Interviewer: The target is a DUF86 domain-containing protein, with this sequence: MSEITDRDYLDHIREAVRRTVSYTEQMTYEEFLEDIKTQDAVVRNIEIIGEAIKNLSEELRNRYSEIQWKSMAGMRDKLIHHYFGVNFSIVWKVAKEELPEIIKLIEKIAEIEKKTG

The starting minibinder is: QFSSDFSLQLFGMFLFRLRFANSVSLEEVENGDDAALKAKFEKEFLKKFGPDMPFSEEEIDEQFNIMKALARILAQ

Predicted complex (target, then binder):
């Protein structure tokens, strides 16, 4: 019986970040504000990232204790948390400034975990 | 609500450390001028976070050492 592993969750995170970066590549903030389809896609992928992080094992999180996993999982909450709807300036900042740095770390961890297992 | 604001600040500090770690080489971290690297980190850290709150030298040292640990992970 197959179970969803830490490697599977890391792969989900990697793909969701890759999509978000790709969707917003070559786009200005003004174009993003006009593009409801891209807005929805980015928000959904950030939600996927947060859920996948919440499902990572304590063993993996302890192995990479330098990473503030709880803070990354909470990234979703600052977008969809409920003060007057979704804040698309924050969504844009997450997509353009935060996720590109985070993906470098996630890709490295996924590579390390694949080699050791 | 107050806890949420604190969590956002901690996330901002994590991202700063990660961005800095992505910008340095392992060679610089392990074999470079540690004092110069720390001075650069400290200047940028205080520019971003210092206007809103004080940080002790010890607190900044801790942030710098965590950044170096992240750089080592990224270099693997």
């Amino acid at each position: 019986m197959s179970e969803i592993t830490d490697r599977d969750y890391l792969d989900h995170i990697r793909e969701a970040v890759r999509r978000t970066v790709s969707y917003t590549e070559q786009m200005t903030y003004e174009e993003f504000l006009e593009d409801i389809k891209t807005q929805d896609a980015v928000v959904r992928n950030i939600e996927i990232i947060g859920e996948a992080i919440k499902n990572l094992s304590e063993e993996l999180r302890n192995r990479y204790s330098e990473i503030q996993w709880k803070s990354m999982a909470g990234m979703r909450d600052k977008l969809i948390h409920h003060y007057f709807g979704v804040n698309f300036s924050i969504v844009w900042k997450v997509a353009k400034e935060e996720l590109p740095e985070i993906i470098k770390l996630i890709e490295k961890i996924a590579e390390i975990e694949k080699k050791t297992g | 609500q107050f806890s949420s604001d604190f969590s956002l600040q901690l996330f901002g500090m994590f991202l700063f450390r990660l961005r800095f770690a992505n910008s340095v080489s392992l060679e610089e971290v392990e074999n470079g001028d540690d004092a110069a690297l720390k001075a650069k980190f400290e200047k940028e850290f205080l520019k971003k976070f210092g206007p809103d709150m004080p940080f002790s030298e010890e607190e900044i040292d801790e942030q710098f050492n965590i950044m170096k640990a992240l750089a080592r992970i990224l270099a693997q």

All structures and binding outcomes here are computed predictions, not measurements.

Would you expect the binder swaps L70M/Q76K to destabilise the complex?

Designer: Yes, it is likely destabilised. Binder Leu70, in helix 4, rests against target Glu66, while the binder's last residue, Gln76, touches target Ile112 and makes a backbone hydrogen bond to Lys108. The new design has no reliable placement on the target, and neither swap can be singled out. The starting design remains the current lead.

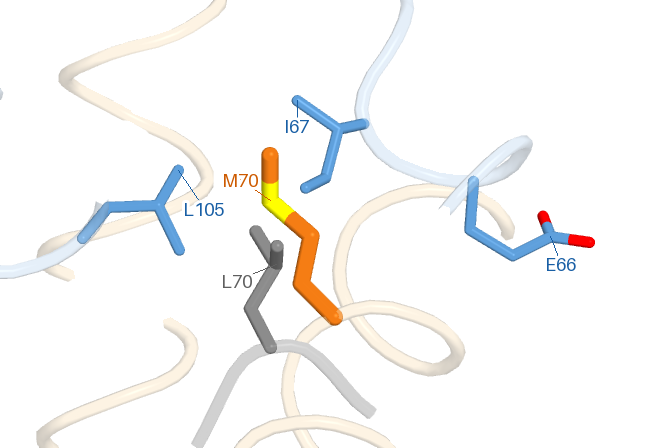
L70M is shown near target Glu66, Ile67 and Leu105, with the old side chain gray, the new one orange and target residues blue. Here and below, any dashes link polar atoms that lie close in one sampled model; only those that persist from model to model count as bonds in the text.

Interviewer: How would L10V/F14L change the binder's engagement with the target?

Designer: It is predicted to weaken engagement. In binder helix 1, Leu10 only grazes target Ser71, whereas Phe14 lies against target Ile67, Gln68 and Met72. With both swapped, the binding arrangement becomes uncertain. Losing the broad aromatic ring is a plausible cause, though this pair doesn't isolate it.

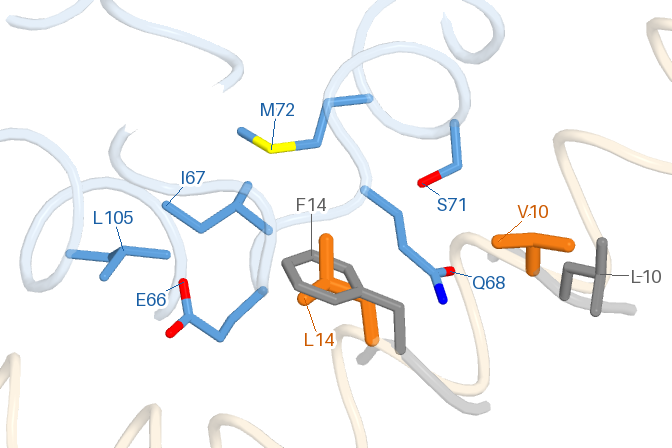
F14L and L10V are shown with target Ile67, Gln68, Ser71 and Met72.

Interviewer: Does L15N/Q76E weaken or strengthen binding?

Designer: It weakens predicted binding. Binder Leu15, in helix 1, fits against target Glu98 and Ile102, and polar asparagine may be a poor partner for that isoleucine. But the binder's end changes too, and there is no dependable bound structure to separate the effects.

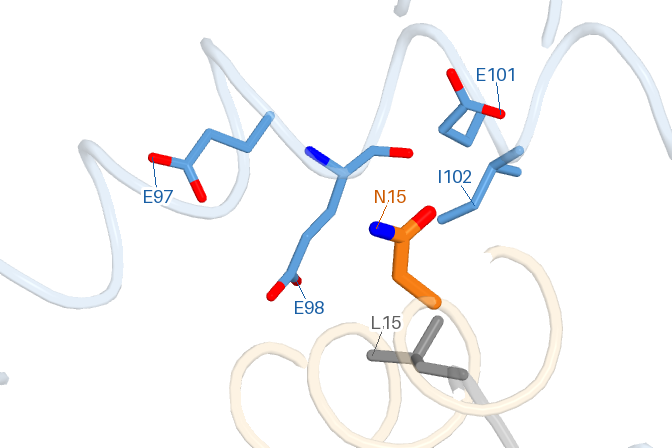
L15N is shown beside target Glu98, Glu101 and Ile102.

Interviewer: Would you expect N22D/Q76Y to destabilise the complex?

Designer: No, it is likely stabilised, and this becomes the current lead. In binder helix 1, Asn22 hydrogen-bonds to target Glu101, whereas Asp22 forms a salt bridge with target Lys104. Binder Tyr76 keeps the backbone bond to target Lys108 and spreads across Glu111, Ile112 and Lys115, more surface than glutamine covers. Binder Ile73 also gains contact with target Leu105. Either swap, or both, could be responsible.

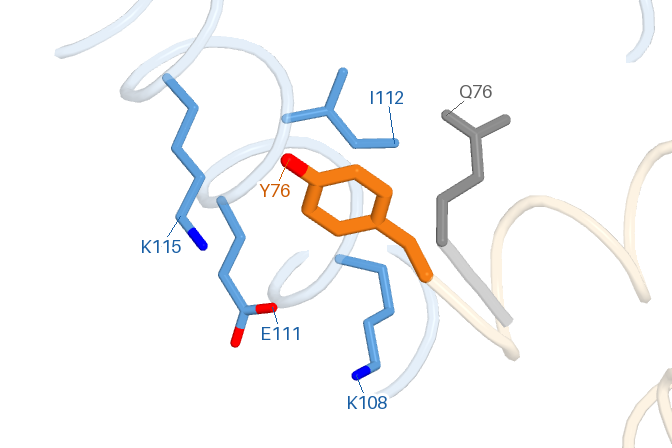
Q76Y is shown with target Lys108, Glu111, Ile112 and Lys115.

Interviewer: How would L8D change engagement?

Designer: It is expected to strengthen engagement, so it joins the current lead. Binder Leu8, in helix 1, leans on target Lys78, while aspartate hardly reaches it. The contacts alone don't explain the gain, although a negative charge near that lysine may help.

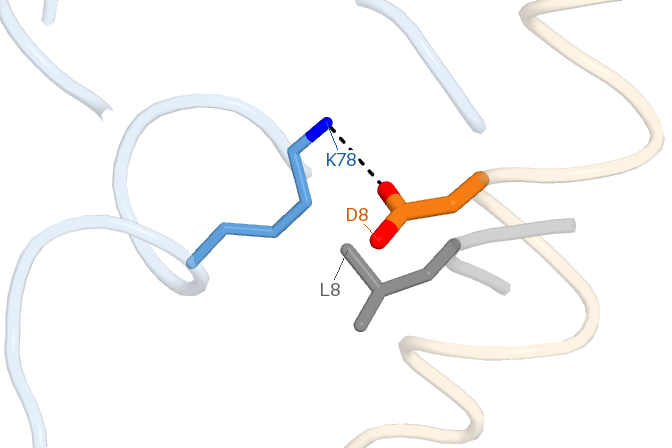
L8D is shown near target Lys78.

Interviewer: Does R19D/I73D weaken or strengthen binding?

Designer: It greatly weakens predicted binding. In the current lead, Arg19 in helix 1 forms a salt bridge with target Glu101, and Ile73 in helix 4 nestles against target Tyr64 and Leu105. No convincing complex emerges after the swaps. One aspartate would face a like charge and the other a hydrophobic patch, so both could be costly.

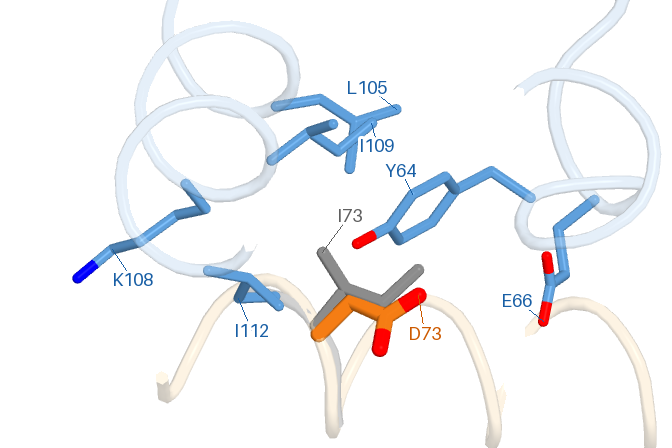
I73D is shown near target Tyr64, Glu66 and Leu105, with the variant laid onto the earlier design's pose.

Interviewer: Would you expect I66S to destabilise the complex?

Designer: No, the complex is likely stabilised, and the swap is carried forward. Binder Ile66, in helix 4, sits against target Glu66, which serine only brushes. A small polar group may suit that acidic neighbour better, but no new contact accounts for the improvement.

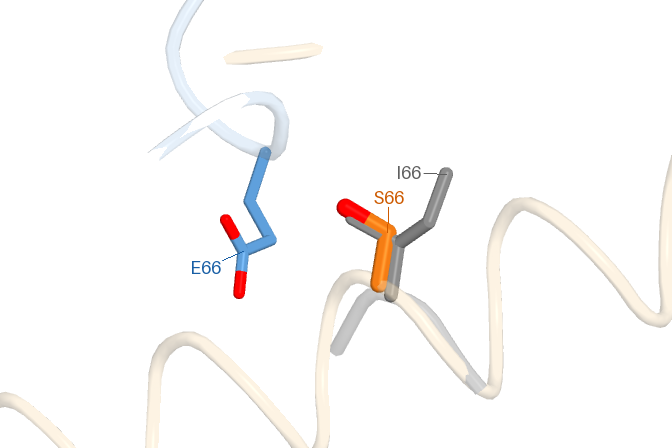
The binder swap I66S is shown beside target Glu66.

Interviewer: What would L18E do to engagement?

Designer: It is predicted to weaken it sharply. Binder Leu18, in helix 1, tucks against target Glu101, Ile102 and Leu105. Glutamate brings a negative charge close to Glu101 and loses Ile102, as does binder Leu15. Repulsion and poorer hydrophobic packing probably act together.

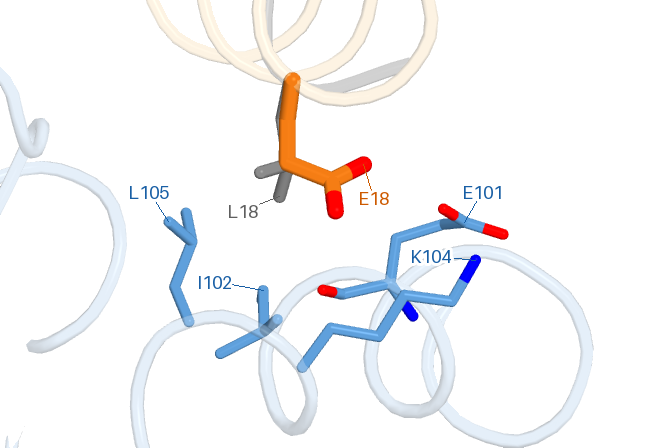
L18E is shown with target Glu101, Ile102 and Leu105.

Interviewer: Does L18T/L74E weaken or strengthen binding?

Designer: It weakens computed binding by a wide margin, leaving no clear docking position. Threonine is shorter and more polar than binder Leu18, so it may cover target Ile102 and Leu105 poorly. Binder Leu74, in helix 4, meets target Lys104 and Leu105, and glutamate would put a charge beside that same leucine. Their separate costs are unknown.

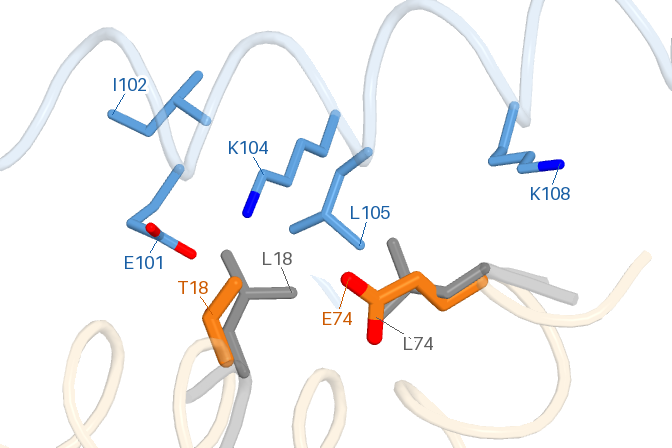
L18T and L74E are shown with target Ile102, Lys104 and Leu105.

Interviewer: Would you expect R19V to destabilise the complex?

Designer: Yes, it is likely destabilised severely. Binder Arg19 both lies against target Glu101 and pairs with its charge. With short, neutral valine there, the binder cannot be placed reliably. Since this is a lone swap, it suggests that arginine's reach, charge or both matter.

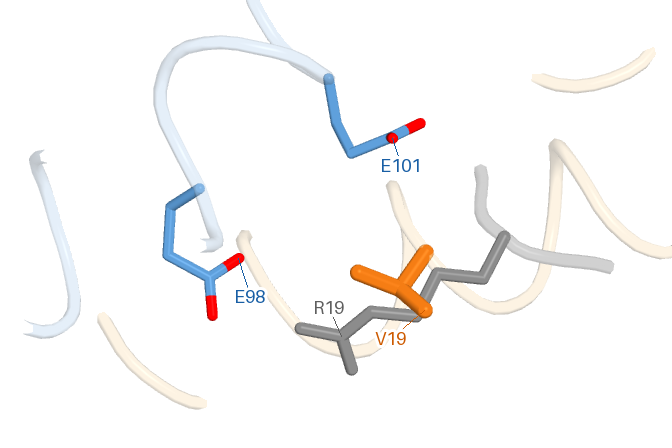
R19V is shown near target Glu98 and Glu101.

Interviewer: How would L10Y change engagement?

Designer: It leaves predicted engagement about the same, and the current lead keeps leucine. Binder Leu10 skims target Gln68 and Ser71, and tyrosine skims only Gln68. The position seems too peripheral for a larger ring to add much.

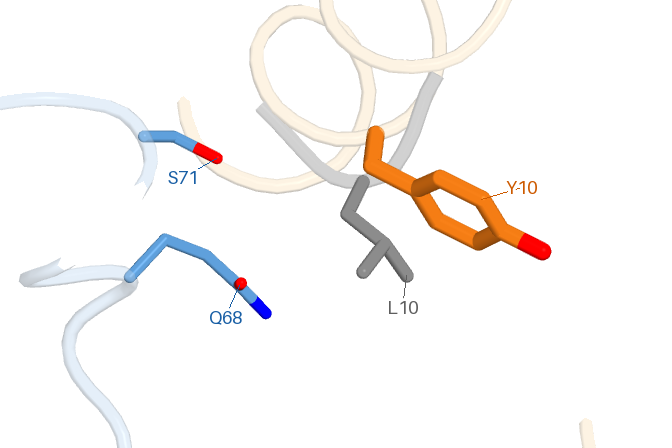
L10Y is shown beside target Gln68 and Ser71.

Interviewer: Does A75S/Y76Q weaken or strengthen binding?

Designer: It is expected to weaken it. Neither alanine nor serine at binder position 75, in helix 4, makes lasting contact with the target. Glutamine at 76 retains target Ile112 but loses Glu111, Lys115 and the backbone bond to Lys108. That points toward the missing tyrosine, though serine could also unsettle the helix.

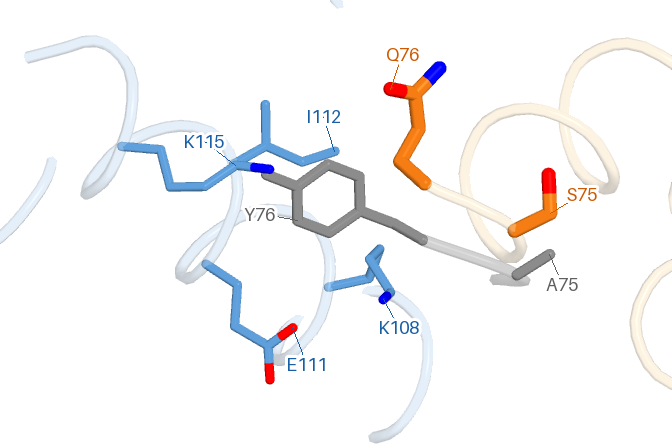
Y76Q and A75S are shown with target Lys108, Glu111, Ile112 and Lys115.

Interviewer: Would you expect Y76K to destabilise the complex?

Designer: Yes, it is likely much less stable. Of binder Tyr76's contacts, lysine keeps only target Ile112. It lacks the ring's flat surface, and its charge may be unwelcome near target Lys108 and Lys115, which could explain a larger loss than in the glutamine design.

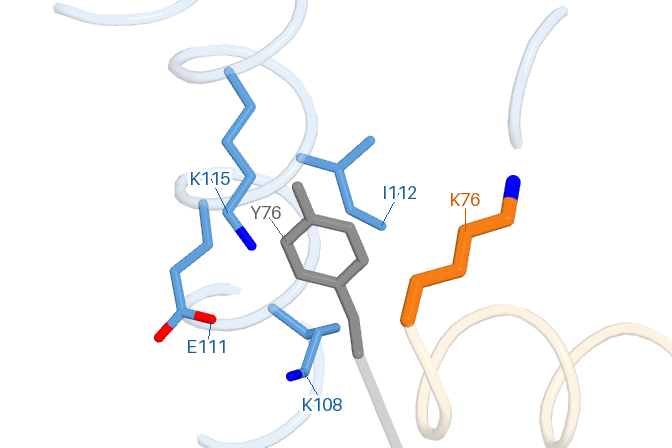
Y76K is shown among target Lys108, Glu111, Ile112 and Lys115.

Interviewer: How would D8L alter engagement?

Designer: It weakens modelled engagement. Leucine at binder position 8 regains its packing against target Lys78, yet the lightly touching aspartate is again preferred. Closer contact isn't automatically better, and charge may count for more here.

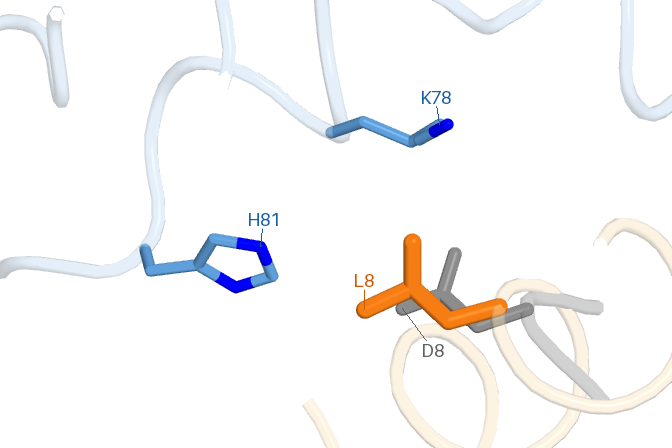
D8L is shown near target Lys78 and His81.

Interviewer: Does R19L/Y76N weaken or strengthen binding?

Designer: It is predicted to weaken it greatly, with no trustworthy bound arrangement. Leucine cannot reproduce binder Arg19's salt bridge to target Glu101, and asparagine is probably too small to span target Glu111, Ile112 and Lys115. Both losses may contribute.

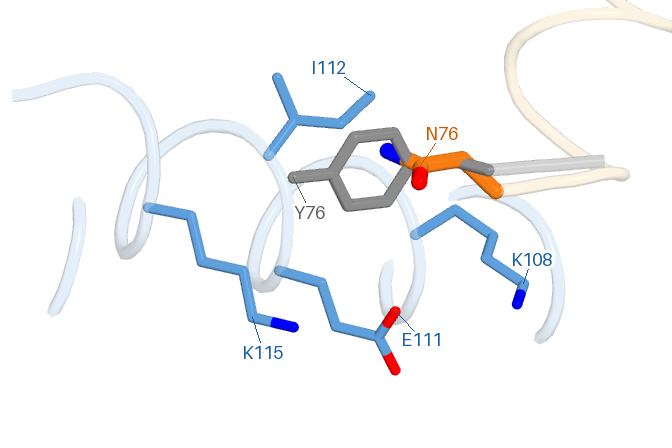
Y76N is shown near target Lys108, Glu111, Ile112 and Lys115, with the variant superimposed on the earlier design's pose.

Interviewer: Would you expect F11Y/D22L to destabilise the complex?

Designer: No, it is likely stabilised, and both swaps enter the current lead. Binder Phe11, in helix 1, contacts target Ser71, Met72, Met75 and Ile102. Tyrosine, with its added hydroxyl, keeps Ser71, trades the others for target Lys78 and Glu98, and hydrogen-bonds to Glu98. Binder position 22 gives up its salt bridge, with leucine lying against target Glu101 and Lys104, presumably along their carbon stems. The credit can't be assigned to either swap alone.

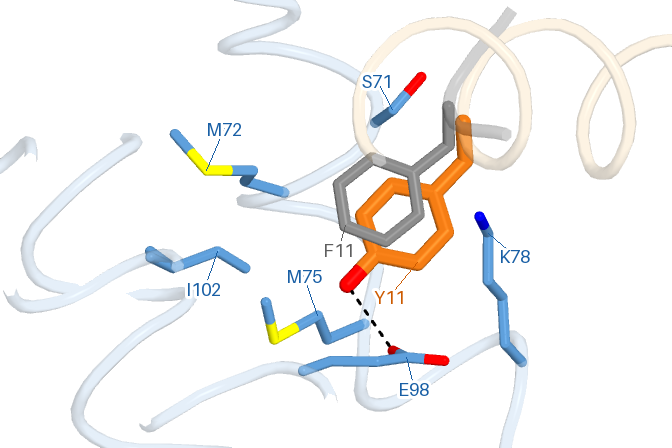
F11Y is shown with target Ser71, Met72, Met75, Lys78, Glu98 and Ile102.

Interviewer: How would Y11D change engagement?

Designer: It is expected to weaken engagement. Binder Asp11 touches and hydrogen-bonds to target Gln68, abandoning Ser71, Lys78 and Glu98. Binder Gln9 picks up a backbone hydrogen bond to target Lys78, plus packing and a hydrogen bond with Lys93. These apparently don't make up for the ring, and target Glu98 may also repel aspartate.

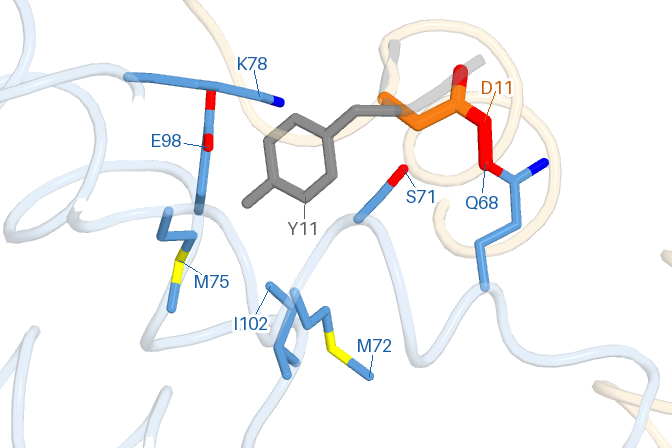
Y11D is shown with target Gln68, Ser71, Lys78 and Glu98.

Interviewer: Does F14L/R19N weaken or strengthen binding?

Designer: It weakens predicted binding drastically, and the binder's position is unresolved. In the current lead, Phe14 reaches target Ile67, Gln68, Met72 and Leu105. Leucine probably fills that space less well, while asparagine cannot replace binder Arg19's charge pairing with target Glu101.

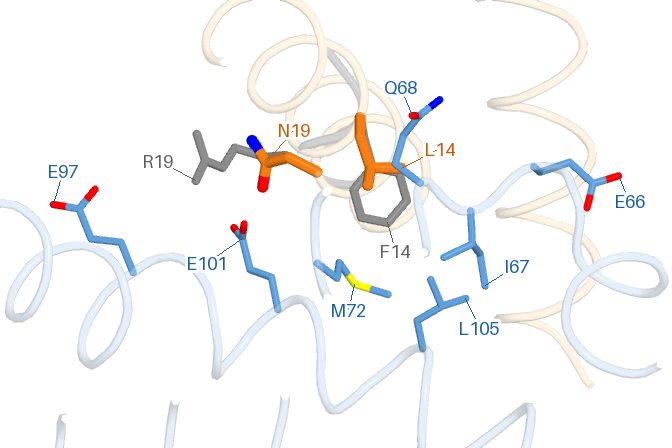
F14L and R19N are shown near target Ile67, Met72, Glu101 and Leu105, with the variant overlaid on the earlier design's pose.

Interviewer: Would you expect F14H to destabilise the complex?

Designer: Yes, it is likely destabilised. Binder His14 keeps target Ile67 and Gln68 but loses Met72 and Leu105. A ring alone seems insufficient, as this patch appears to prefer phenylalanine's size and hydrophobicity.

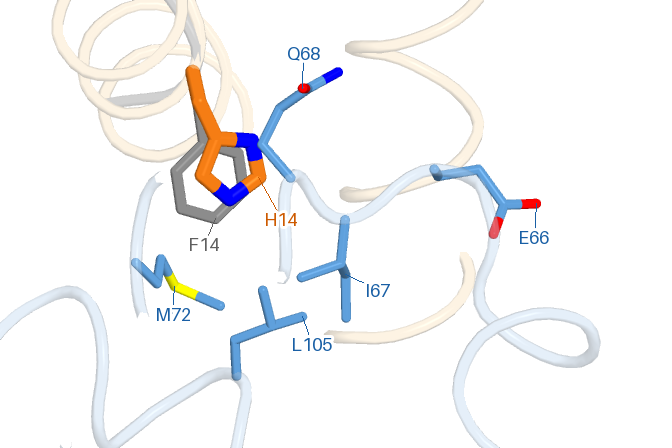
F14H is shown with target Ile67, Gln68, Met72 and Leu105.

Interviewer: Which design ranks best overall?

Designer: The one carrying L8D/F11Y/N22L/I66S/Q76Y, which is predicted to bind far better than the start and has a confidently modelled interface. Its sequence is: QFSSDFSDQLYGMFLFRLRFALSVSLEEVENGDDAALKAKFEKEFLKKFGPDMPFSEEEIDEQFNSMKALARILAY

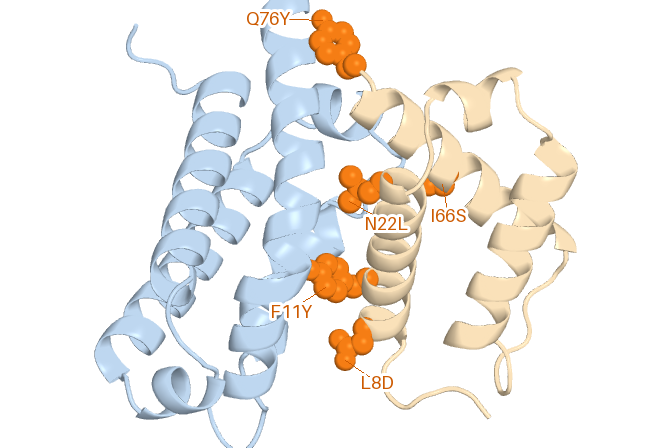
The whole final complex is shown with the target pale blue, the binder pale orange and the side chains that differ from the start as orange spheres.

Interviewer: What does this target want from a binder?

Designer: The predictions favor hydrophobic side chains from two helices, gathered around target Ile102 and Leu105. Binder helix 1 supplies a large nonpolar ring at Phe14, along with Leu15 and Leu18. Helix 4 adds Ala69, Leu70, Ile73 and Leu74 across target Tyr64, Glu66, Lys104 and Leu105. Lone swaps support binder positions 14 and 18, while the case for the others rests on contacts or paired swaps.

Around that core, they favor a long positive side chain, binder Arg19, opposite target Glu101, and a broad aromatic one, binder Tyr76, over target Ile112. The binder's hydrogen-bonding Tyr11 and nonpolar Leu22 are favored as a pair. At its edges, acidic Asp8 and small, polar Ser66 outrank the hydrophobic residues they replace, while position 10 tolerates leucine or tyrosine.

The predictions argue against putting acids in the binder's hydrophobic contact patch, shrinking Phe14 or making it polar, giving up Arg19, replacing Tyr11 with aspartate, or exchanging Tyr76 for lysine or a smaller polar side chain.